The binding site on the zincin-like metallopeptidase toxin 3 of a Flavobacterium polymorphic toxin system poses a problem of mixed chemistry. Aromatic rings and aliphatic side chains share a mostly helical surface with hydroxyl groups and positive charges, and an 87-residue minibinder must accommodate them together. All structures and binding outcomes here come from computation rather than measurement.

Target sequence: MIEDRNAIRESLSDPDGVPEESLSSVSSVKKEVHSLFNKDMRANENRSKVQVGGVNGSKNGDFDYSMSENGYGDSETTIKFYKSAFKSNYILARSILHEYYHAGNFYSGSAGTTMYNLRNINDFRGNRLQNAYTDYFEKGAFNFVRGLGASNDSNYFYDPKLYHR

Starting binder: MLKKLLELMFQTLSEGKGMPGPDEDKIENGLDFMEIVFEVADELGYPISKYTKEIRKKVKEKGFSSFDDFYDWLNDYVFSKFPPLLN

A model of the two together, with the target as the first chain:
Amino acid sequence: MIEDRNAIRESLSDPDGVPEESLSSVSSVKKEVHSLFNKDMRANENRSKVQVGGVNGSKNGDFDYSMSENGYGDSETTIKFYKSAFKSNYILARSILHEYYHAGNFYSGSAGTTMYNLRNINDFRGNRLQNAYTDYFEKGAFNFVRGLGASNDSNYFYDPKLYHR
Amino acid sequence: MLKKLLELMFQTLSEGKGMPGPDEDKIENGLDFMEIVFEVADELGYPISKYTKEIRKKVKEKGFSSFDDFYDWLNDYVFSKFPPLLN
């Protein structure tokens, strides 16, 4: 029998509390779930700007990047948390784990190099490969967070319409 | 161009932990990505997708420890036993 454990909820002092839509709420909740960060997330957690606010459909967050003309080491990255992420401390924690997972992969792997190379393959074929690449790693982020207990959330699943519309 | 495309594929799968192992969900996610890469290769003039079943079978049985091992296997066992893809 598998226990109904949720490491995310267990790490939070008040998982059902409603945080303010603010950077200090992100910082506070991030501290509470920091033990759940994997090695790559911890190594790269300070490399992105963090933005709070706005609406993007039903999305809770995004990990955005841009690349400098000459290199991947000069990439600028932003982690965004939209209004919907602040419905509860639990949802904010879940969103933090999801987006910082992407930052960890981006800086610890070859994601920037891979995306750049995929852009240089022909027109629609490059876009198709970029979409497949994005889908592959987005499924990875959901799998990571579901492994921490988010699998008990009926609304926390990969949906390509929410992330590619 | 085929070798570079397949190298990028292999690198992506390795970084996402989708290459061979006992984790069925990670294996299937990686194989789905690989099929899209093969379809793109076909459109570029490298008809590799007709060998997808053989490649999926090999990945599931033992997998490959490196891109060089994978590419050598393609040349030695897949391409040598079927009509050349590049001509």
């Amino acid at each position: 029998m598998i226990e109904d454990r949720n490491a995310i909820r267990e790490s939070l002092s008040d998982p059902d509390g409603v945080p303010e839509e603010s950077l200090s709420s992100v910082s506070s909740v991030k501290k509470e779930v920091h033990s759940l960060f994997n090695k790559d997330m911890r190594a790269n957690e300070n490399r992105s700007k963090v933005q709070v606010g706005g609406v993007n459909g039903s999305k809770n967050g995004d990990f955005d990047y841009s690349m400098s003309e000459n290199g991947y080491g000069d990439s600028e990255t932003t982690i965004k948390f939209y209004k919907s992420a602040f419905k509860s401390n639990y949802i904010l924690a879940r969103s933090i784990l999801h987006e910082y997972y992407h930052a960890g992969n981006f800086y610890s792997g070859s994601a920037g190099t891979t995306m750049y190379n995929l852009r240089n393959i022909n027109d629609f074929r490059g876009n198709r490969l970029q979409n497949a690449y994005t889908d592959y790693f987005e499924k990875g982020a959901f799998n990571f967070v579901r492994g921490l207990g988010a699998s008990n959330d009926s609304n926390y699943f990969y949906d390509p319409k929410l992330y590619h519309r | 161009m085929l070798k570079k495309l397949l190298e990028l594929m292999f690198q992506t799968l390795s970084e996402g932990k989708g290459m061979p192992g006992p984790d069925e969900d990670k294996i299937e996610n990686g194989l789905d990505f690989m099929e899209i890469v093969f379809e793109v290769a076909d459109e570029l003039g490298y008809p590799i997708s007709k060998y997808t079943k053989e490649i999926r079978k090999k990945v599931k049985e033992k997998g490959f420890s490196s891109f060089d091992d994978f590419y050598d296997w393609l040349n030695d066992y897949v391409f040598s036993k079927f009509p050349p893809l590049l001509n």

Binder helix 1 sets L5, L8 and T12 against target residues including L129, N117 and Y133, while helix 2 runs from target K139 to R125. Throughout, residues numbered above 100 belong to the target, and the others named belong to the binder. Each variant is made from and compared with the current lead, initially the starting design.

## Variant 1: T12S+N29Q

Taken as a pair, T12S+N29Q appears to disfavor binding in the prediction, so the lead stays. In helix 1, T12 rests against target Y133, Y136 and F137; in helix 2, N29 meets Y136 and K139. Serine lacks threonine's methyl group and glutamine extends the amide, so either could loosen the fit, but the variant cannot be placed reliably.

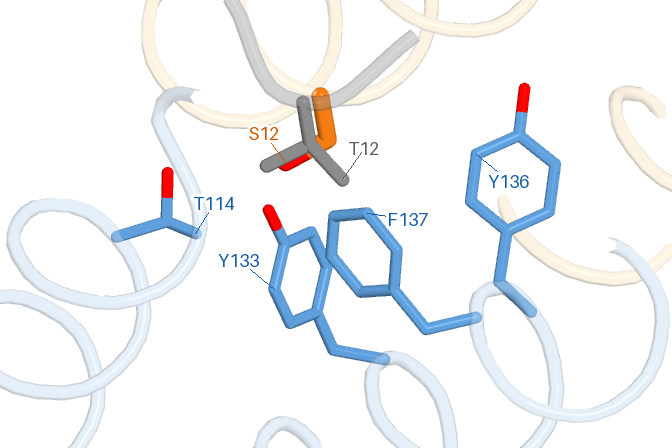
T12S is shown near target T114, Y133, Y136 and F137, with the old side chain gray, the new one orange and target residues blue. Throughout, dashed lines are the polar contacts of just the one model drawn; some don't hold up in repeat predictions, and the text doesn't count them.

## Variant 2: F33N+E43R

With F33N+E43R in place, the binder is predicted to bind far more loosely, and both changes are dropped. On helix 2, F33 covers target A132, Y133 and Y136, while E43 makes a salt bridge to R128 and a backbone hydrogen bond with R125. The new contacts are uncertain; lost hydrophobic surface and charge repulsion are both plausible costs.

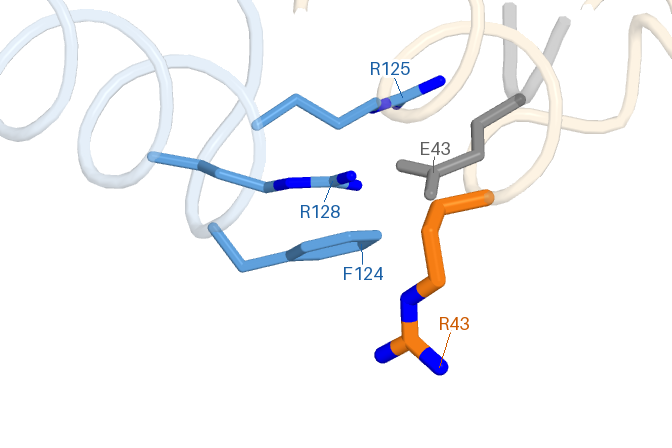
E43R is overlaid on the earlier pose beside target F124, R125 and R128.

## Variant 3: T12Y+E39W

Carrying T12Y+E39W, the binder is expected to bind much less readily, and the lead stands. Tyrosine may crowd the target rings around T12, and tryptophan cannot replace the salt bridge from E39, on helix 2, to target R128. No dependable bound structure emerges to distinguish these explanations.

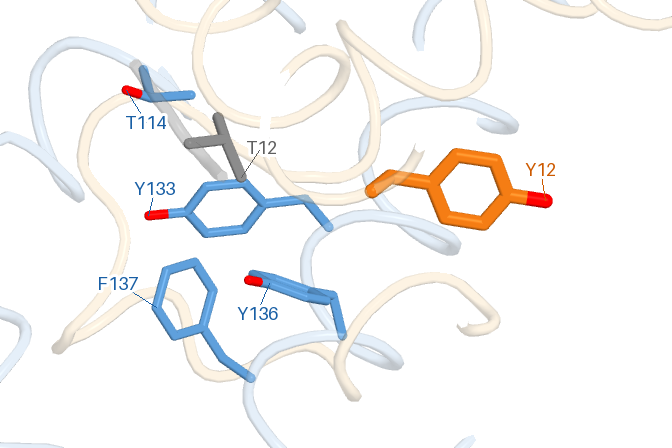
T12Y is overlaid on the earlier pose among target T114, Y133, Y136 and F137.

## Variant 4: N29G+E39R

Taken together, N29G+E39R is predicted to disfavor binding and is discarded. Glycine removes the side chain facing target Y136 and K139 and tends to destabilize helices, while arginine puts a positive charge where E39 pairs with R128. Either may contribute, though the variant's placement is unresolved.

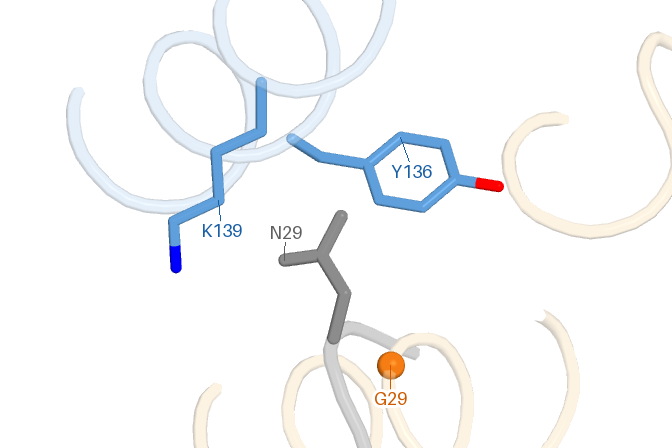
N29G is shown beside target Y136 and K139.

## Variant 5: L13I+F33W

Once L13I+F33W is introduced, modelled binding is looser, so the lead is retained. L13 in helix 1 and F33 in helix 2 both touch target Y136, and F33 also meets A132 and Y133. The replacements remain hydrophobic, which suggests a problem of shape or size, although their contacts cannot be assigned.

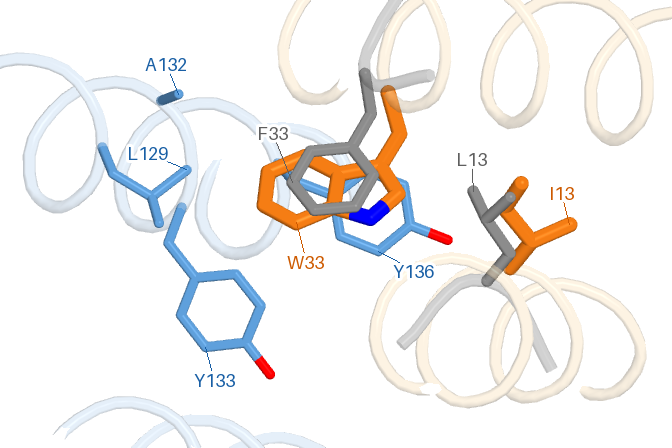
F33W and L13I appear with target L129, A132, Y133 and Y136.

## Variant 6: G30W+L44K

Given G30W+L44K, the binder is predicted to bind more readily, and this variant becomes the current lead. Both changes lie in helix 2. G30 only grazes target Y136, whereas tryptophan lays a broad ring against it. L44 leans on target R125, whereas lysine donates a hydrogen bond to the backbone of I121.

The binder also shifts: K4, L5 and L8 gain contact with target I121, T12 leaves Y136 and F137, and L13 leaves Y136. The benefit could come from either change or from the resulting repositioning.

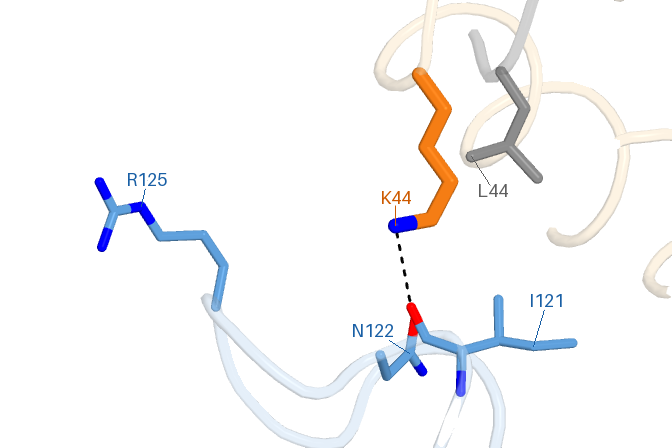
L44K is shown with target I121, N122 and R125.

## Variant 7: P20I+F33Y

As a pair, P20I+F33Y is computed to disfavor binding strongly and is not kept. The lead's loop residue P20 sits against target N143 and F144, and F33 against A132 and Y133. With no trustworthy pose, we can only infer that isoleucine relaxes a useful loop shape or that tyrosine's hydroxyl fits poorly in a nonpolar contact.

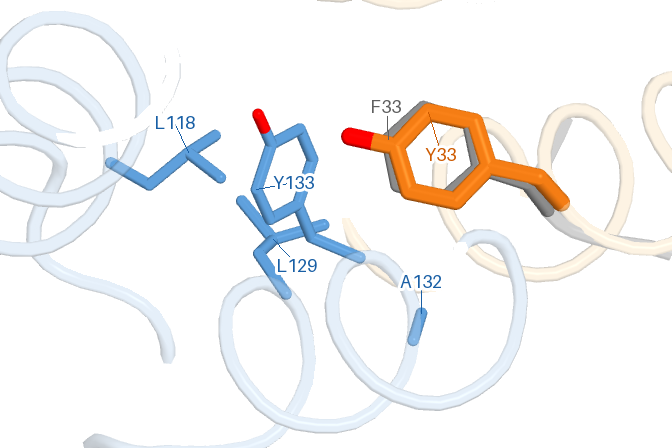
F33Y appears among target L118, L129, A132 and Y133.

## Variant 8: F33W+E43F

After F33W+E43F, predicted binding is far looser, and the lead is unchanged. Tryptophan enlarges the ring facing target A132 and Y133, and phenylalanine removes the carboxylate that pairs with R128. Crowding and lost charge pairing are reasonable suspects, but the bound arrangement is uncertain.

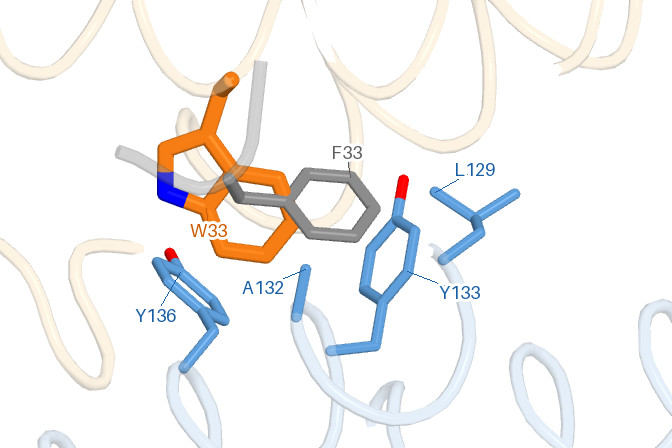
F33W is shown near target L129, A132, Y133 and Y136.

## Variant 9: M1Y+M19Y

Bearing M1Y+M19Y, the binder is expected to bind less readily, so both loop methionines stay. Y1 settles against target I121, which M1 only brushes, but binder L5 loses its contact there. Y19 keeps methionine's contact with target Y136 and exchanges F137 for G140. The rings seem to trade away existing packing as they add their own.

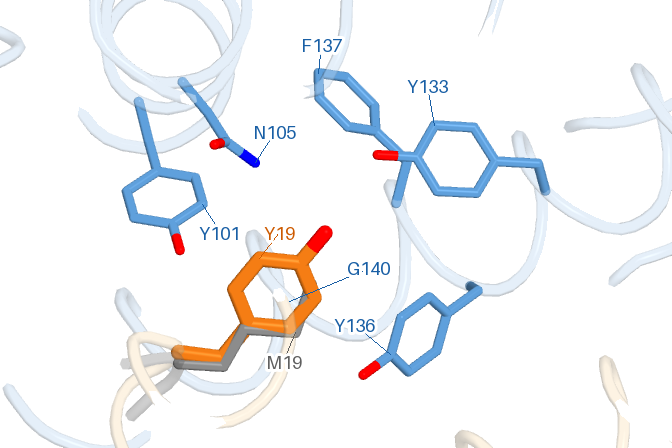
M19Y appears with target Y101, N105, Y133, Y136, F137 and G140.

## Variant 10: L5I+N29P

In combination, L5I+N29P is predicted to disfavor binding heavily and is dropped. L5 in helix 1 touches target I121 and L129, and N29 touches Y136 and K139. No reliable complex results. Proline lacks a backbone amide hydrogen and may distort helix 2, while isoleucine's branching near the backbone may spoil the fit at position 5.

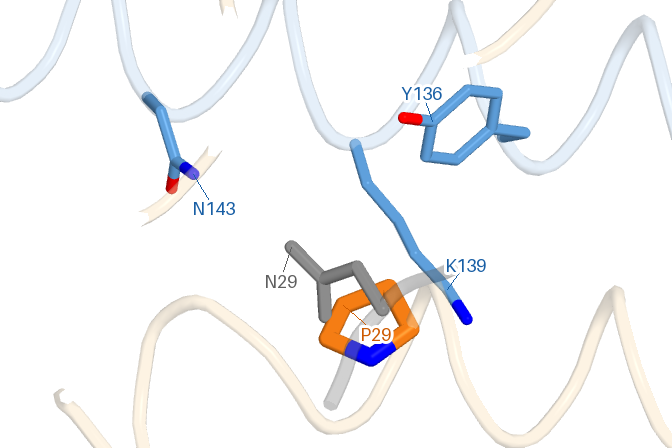
N29P is overlaid on the earlier pose near target Y136, K139 and N143.

## Variant 11: D32Y+E43M

With D32Y+E43M installed, the binder is modelled as binding much more loosely, and the lead holds. Helix 2 of the lead forms salt bridges from D32 to target K139 and from E43 to R128. Both replacements are uncharged, so lost electrostatic attraction is a likely cause, though their positions remain unresolved.

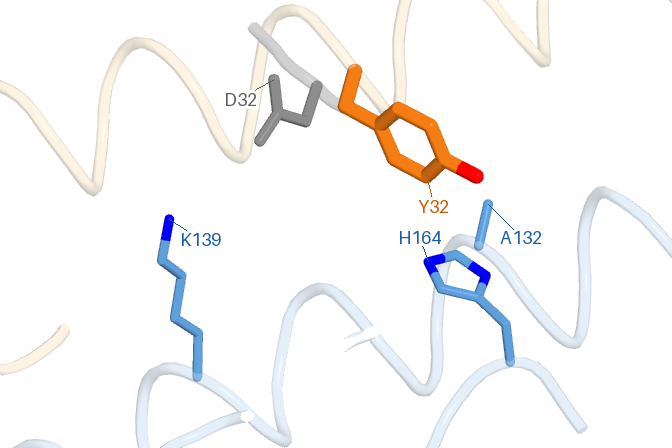
D32Y is shown with target A132, K139 and H164.

## Variant 12: M19L+D32E

Changed by M19L+D32E, the binder is predicted to bind less readily, and neither change is kept. L19 retains the loop's contacts with target Y136 and F137 and adds Y101, while E32 preserves the K139 salt bridge. Elsewhere, binder T12 regains Y136 and P20 loses N143. These contacts do not clearly explain the decline.

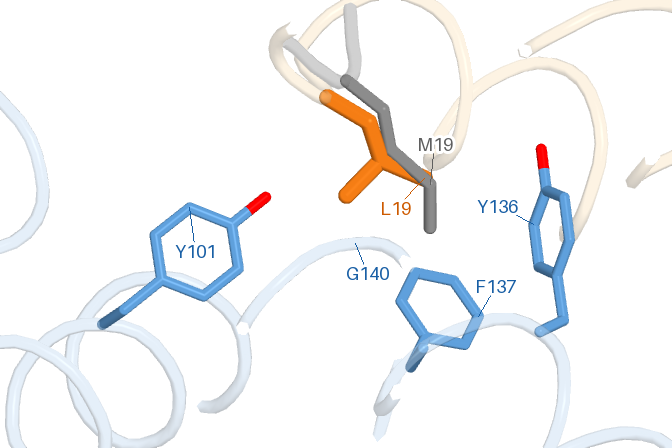
M19L appears beside target Y101, Y136, F137 and G140.

## Variant 13: E15V+G16L

Taken jointly, E15V+G16L appears to disfavor binding greatly in the model, so the lead stays. In helix 1, E15 hydrogen-bonds to target S110, T114 and Y133 and lies against Y133 and F137, while G16 scarcely reaches Y136. Valine's side chain cannot make those bonds, and leucine may not fit in glycine's space. The new contacts are unknown.

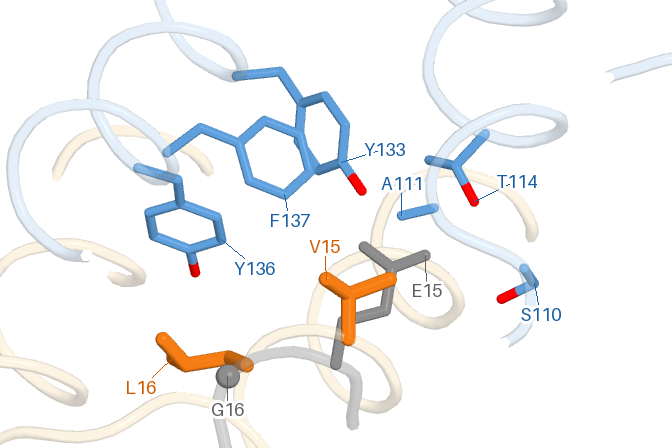
E15V and G16L are shown with target S110, A111, T114, Y133, Y136 and F137.

## Variant 14: S14D+F33L

Once S14D+F33L is introduced, the binder is predicted to bind far more tightly. It becomes the current lead, with G30W+L44K carried along. Position 14 in helix 1 makes no persistent target contact as either serine or aspartate. In helix 2, L33 keeps phenylalanine's contacts with target A132 and Y133 and adds Y136.

Nearby, binder M9 gains a backbone hydrogen bond with Y133, and T12 returns to Y136 and F137. E15 loses its bonds to T114 and Y133, and M19 leaves F137. The smaller leucine may let both helices settle against the target rings. Aspartate could also help through attraction to this positively charged site, and the two effects cannot be separated.

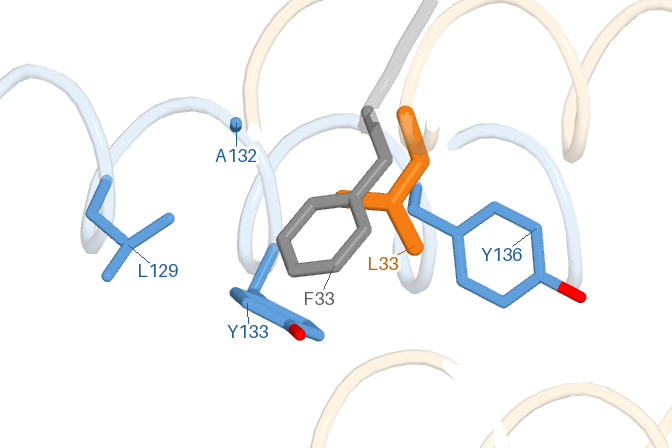
F33L is shown among target L129, A132, Y133 and Y136.

## Variant 15: N29A+I36T

Carrying N29A+I36T, the binder is expected to bind about as before, and the lead is unchanged. On helix 2, A29 still meets target Y136 and K139, and T36 still meets A132. The binder loop gains contacts from M19 to K139 and from P20 to G140 and N143, while E15 loses S110 and V37 loses Y133. These gains and losses may cancel.

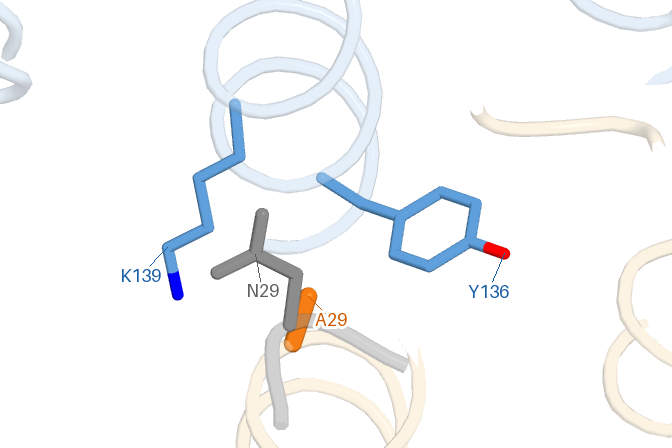
N29A appears next to target Y136 and K139.

## Variant 16: E15Q+G21F

Together, E15Q+G21F is computed to disfavor binding sharply and is discarded. E15 hydrogen-bonds to target S110, and loop residue G21 lightly touches N143. Glutamine can still form hydrogen bonds, so the cost may lie in the missing charge or in replacing a flexible glycine with a bulky ring. The pose is too uncertain to decide.

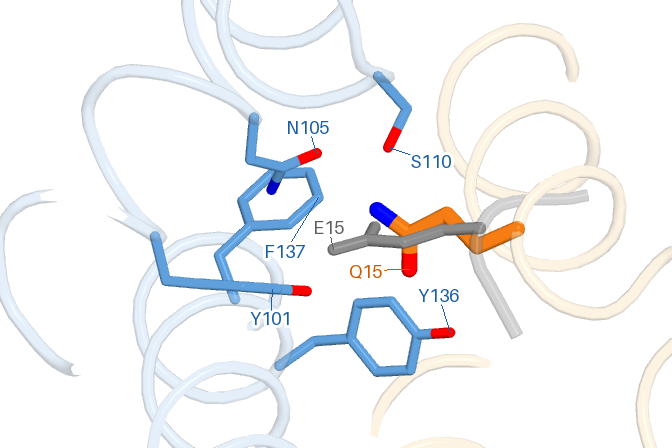
E15Q is overlaid on the earlier pose with target Y101, N105, S110, Y136 and F137.

## Variant 17: P20I+G21A

With P20I+G21A in place, predicted binding is far looser, and the lead stands. In the loop, I20 meets target Y136 where P20 meets F144, and A21 makes fuller contact with N143 than glycine does. The binder shifts, bringing E39 against R128 but breaking the hydrogen bonds from M9 to Y133 and E15 to S110. The proline and glycine may therefore help position helix 1.

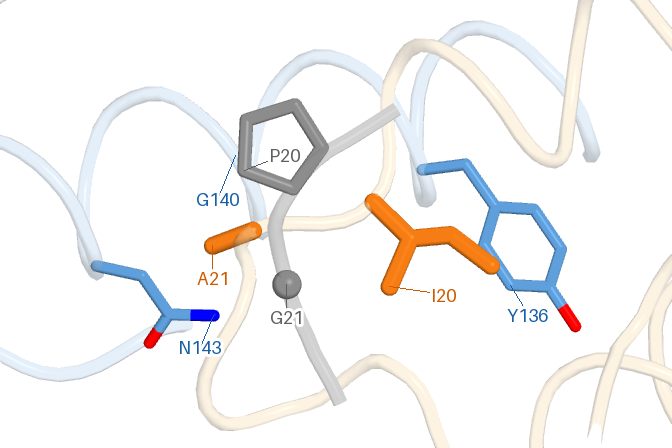
P20I and G21A are shown near target Y136, G140 and N143, with the old binder overlaid on the new pose.

## What the target asks of a binder

The best design is variant 14, which carries S14D+G30W+F33L+L44K. It is predicted to bind far better than the start, with a confidently modelled interface.

Final binder: MLKKLLELMFQTLDEGKGMPGPDEDKIENWLDLMEIVFEVADEKGYPISKYTKEIRKKVKEKGFSSFDDFYDWLNDYVFSKFPPLLN

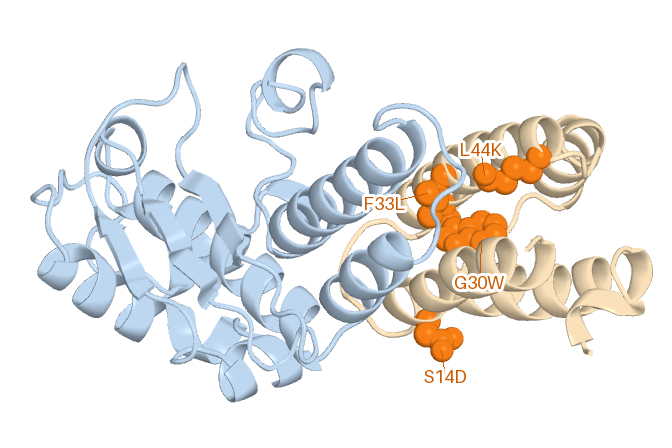
The whole final complex shows the target in pale blue, the binder in pale orange and the side chains that differ from the start as orange spheres.

The predictions favor close packing around target A132, Y133, Y136 and F137. The binder supplies a compact T12, aliphatic L33, I36 and V37, and the ring of W30, while L5 and L8 extend the nonpolar contact to target L129, L118 and I121. Positions 29 and 36 tolerate alanine and threonine together.

Around this center, the predictions favor acidic side chains: E15 for target S110, D32 for K139 and E43 for R128. They also favor keeping M19, P20 and G21 in the loop, with proline against target F144. D14 and K44 accompany improvements but have no steady contact in the final complex.

The predictions argue against larger rings or asparagine at position 33, serine or tyrosine at 12, glycine or proline at 29, and removing the interface acids. Because every variant pairs two changes, each of these single-position preferences remains an inference.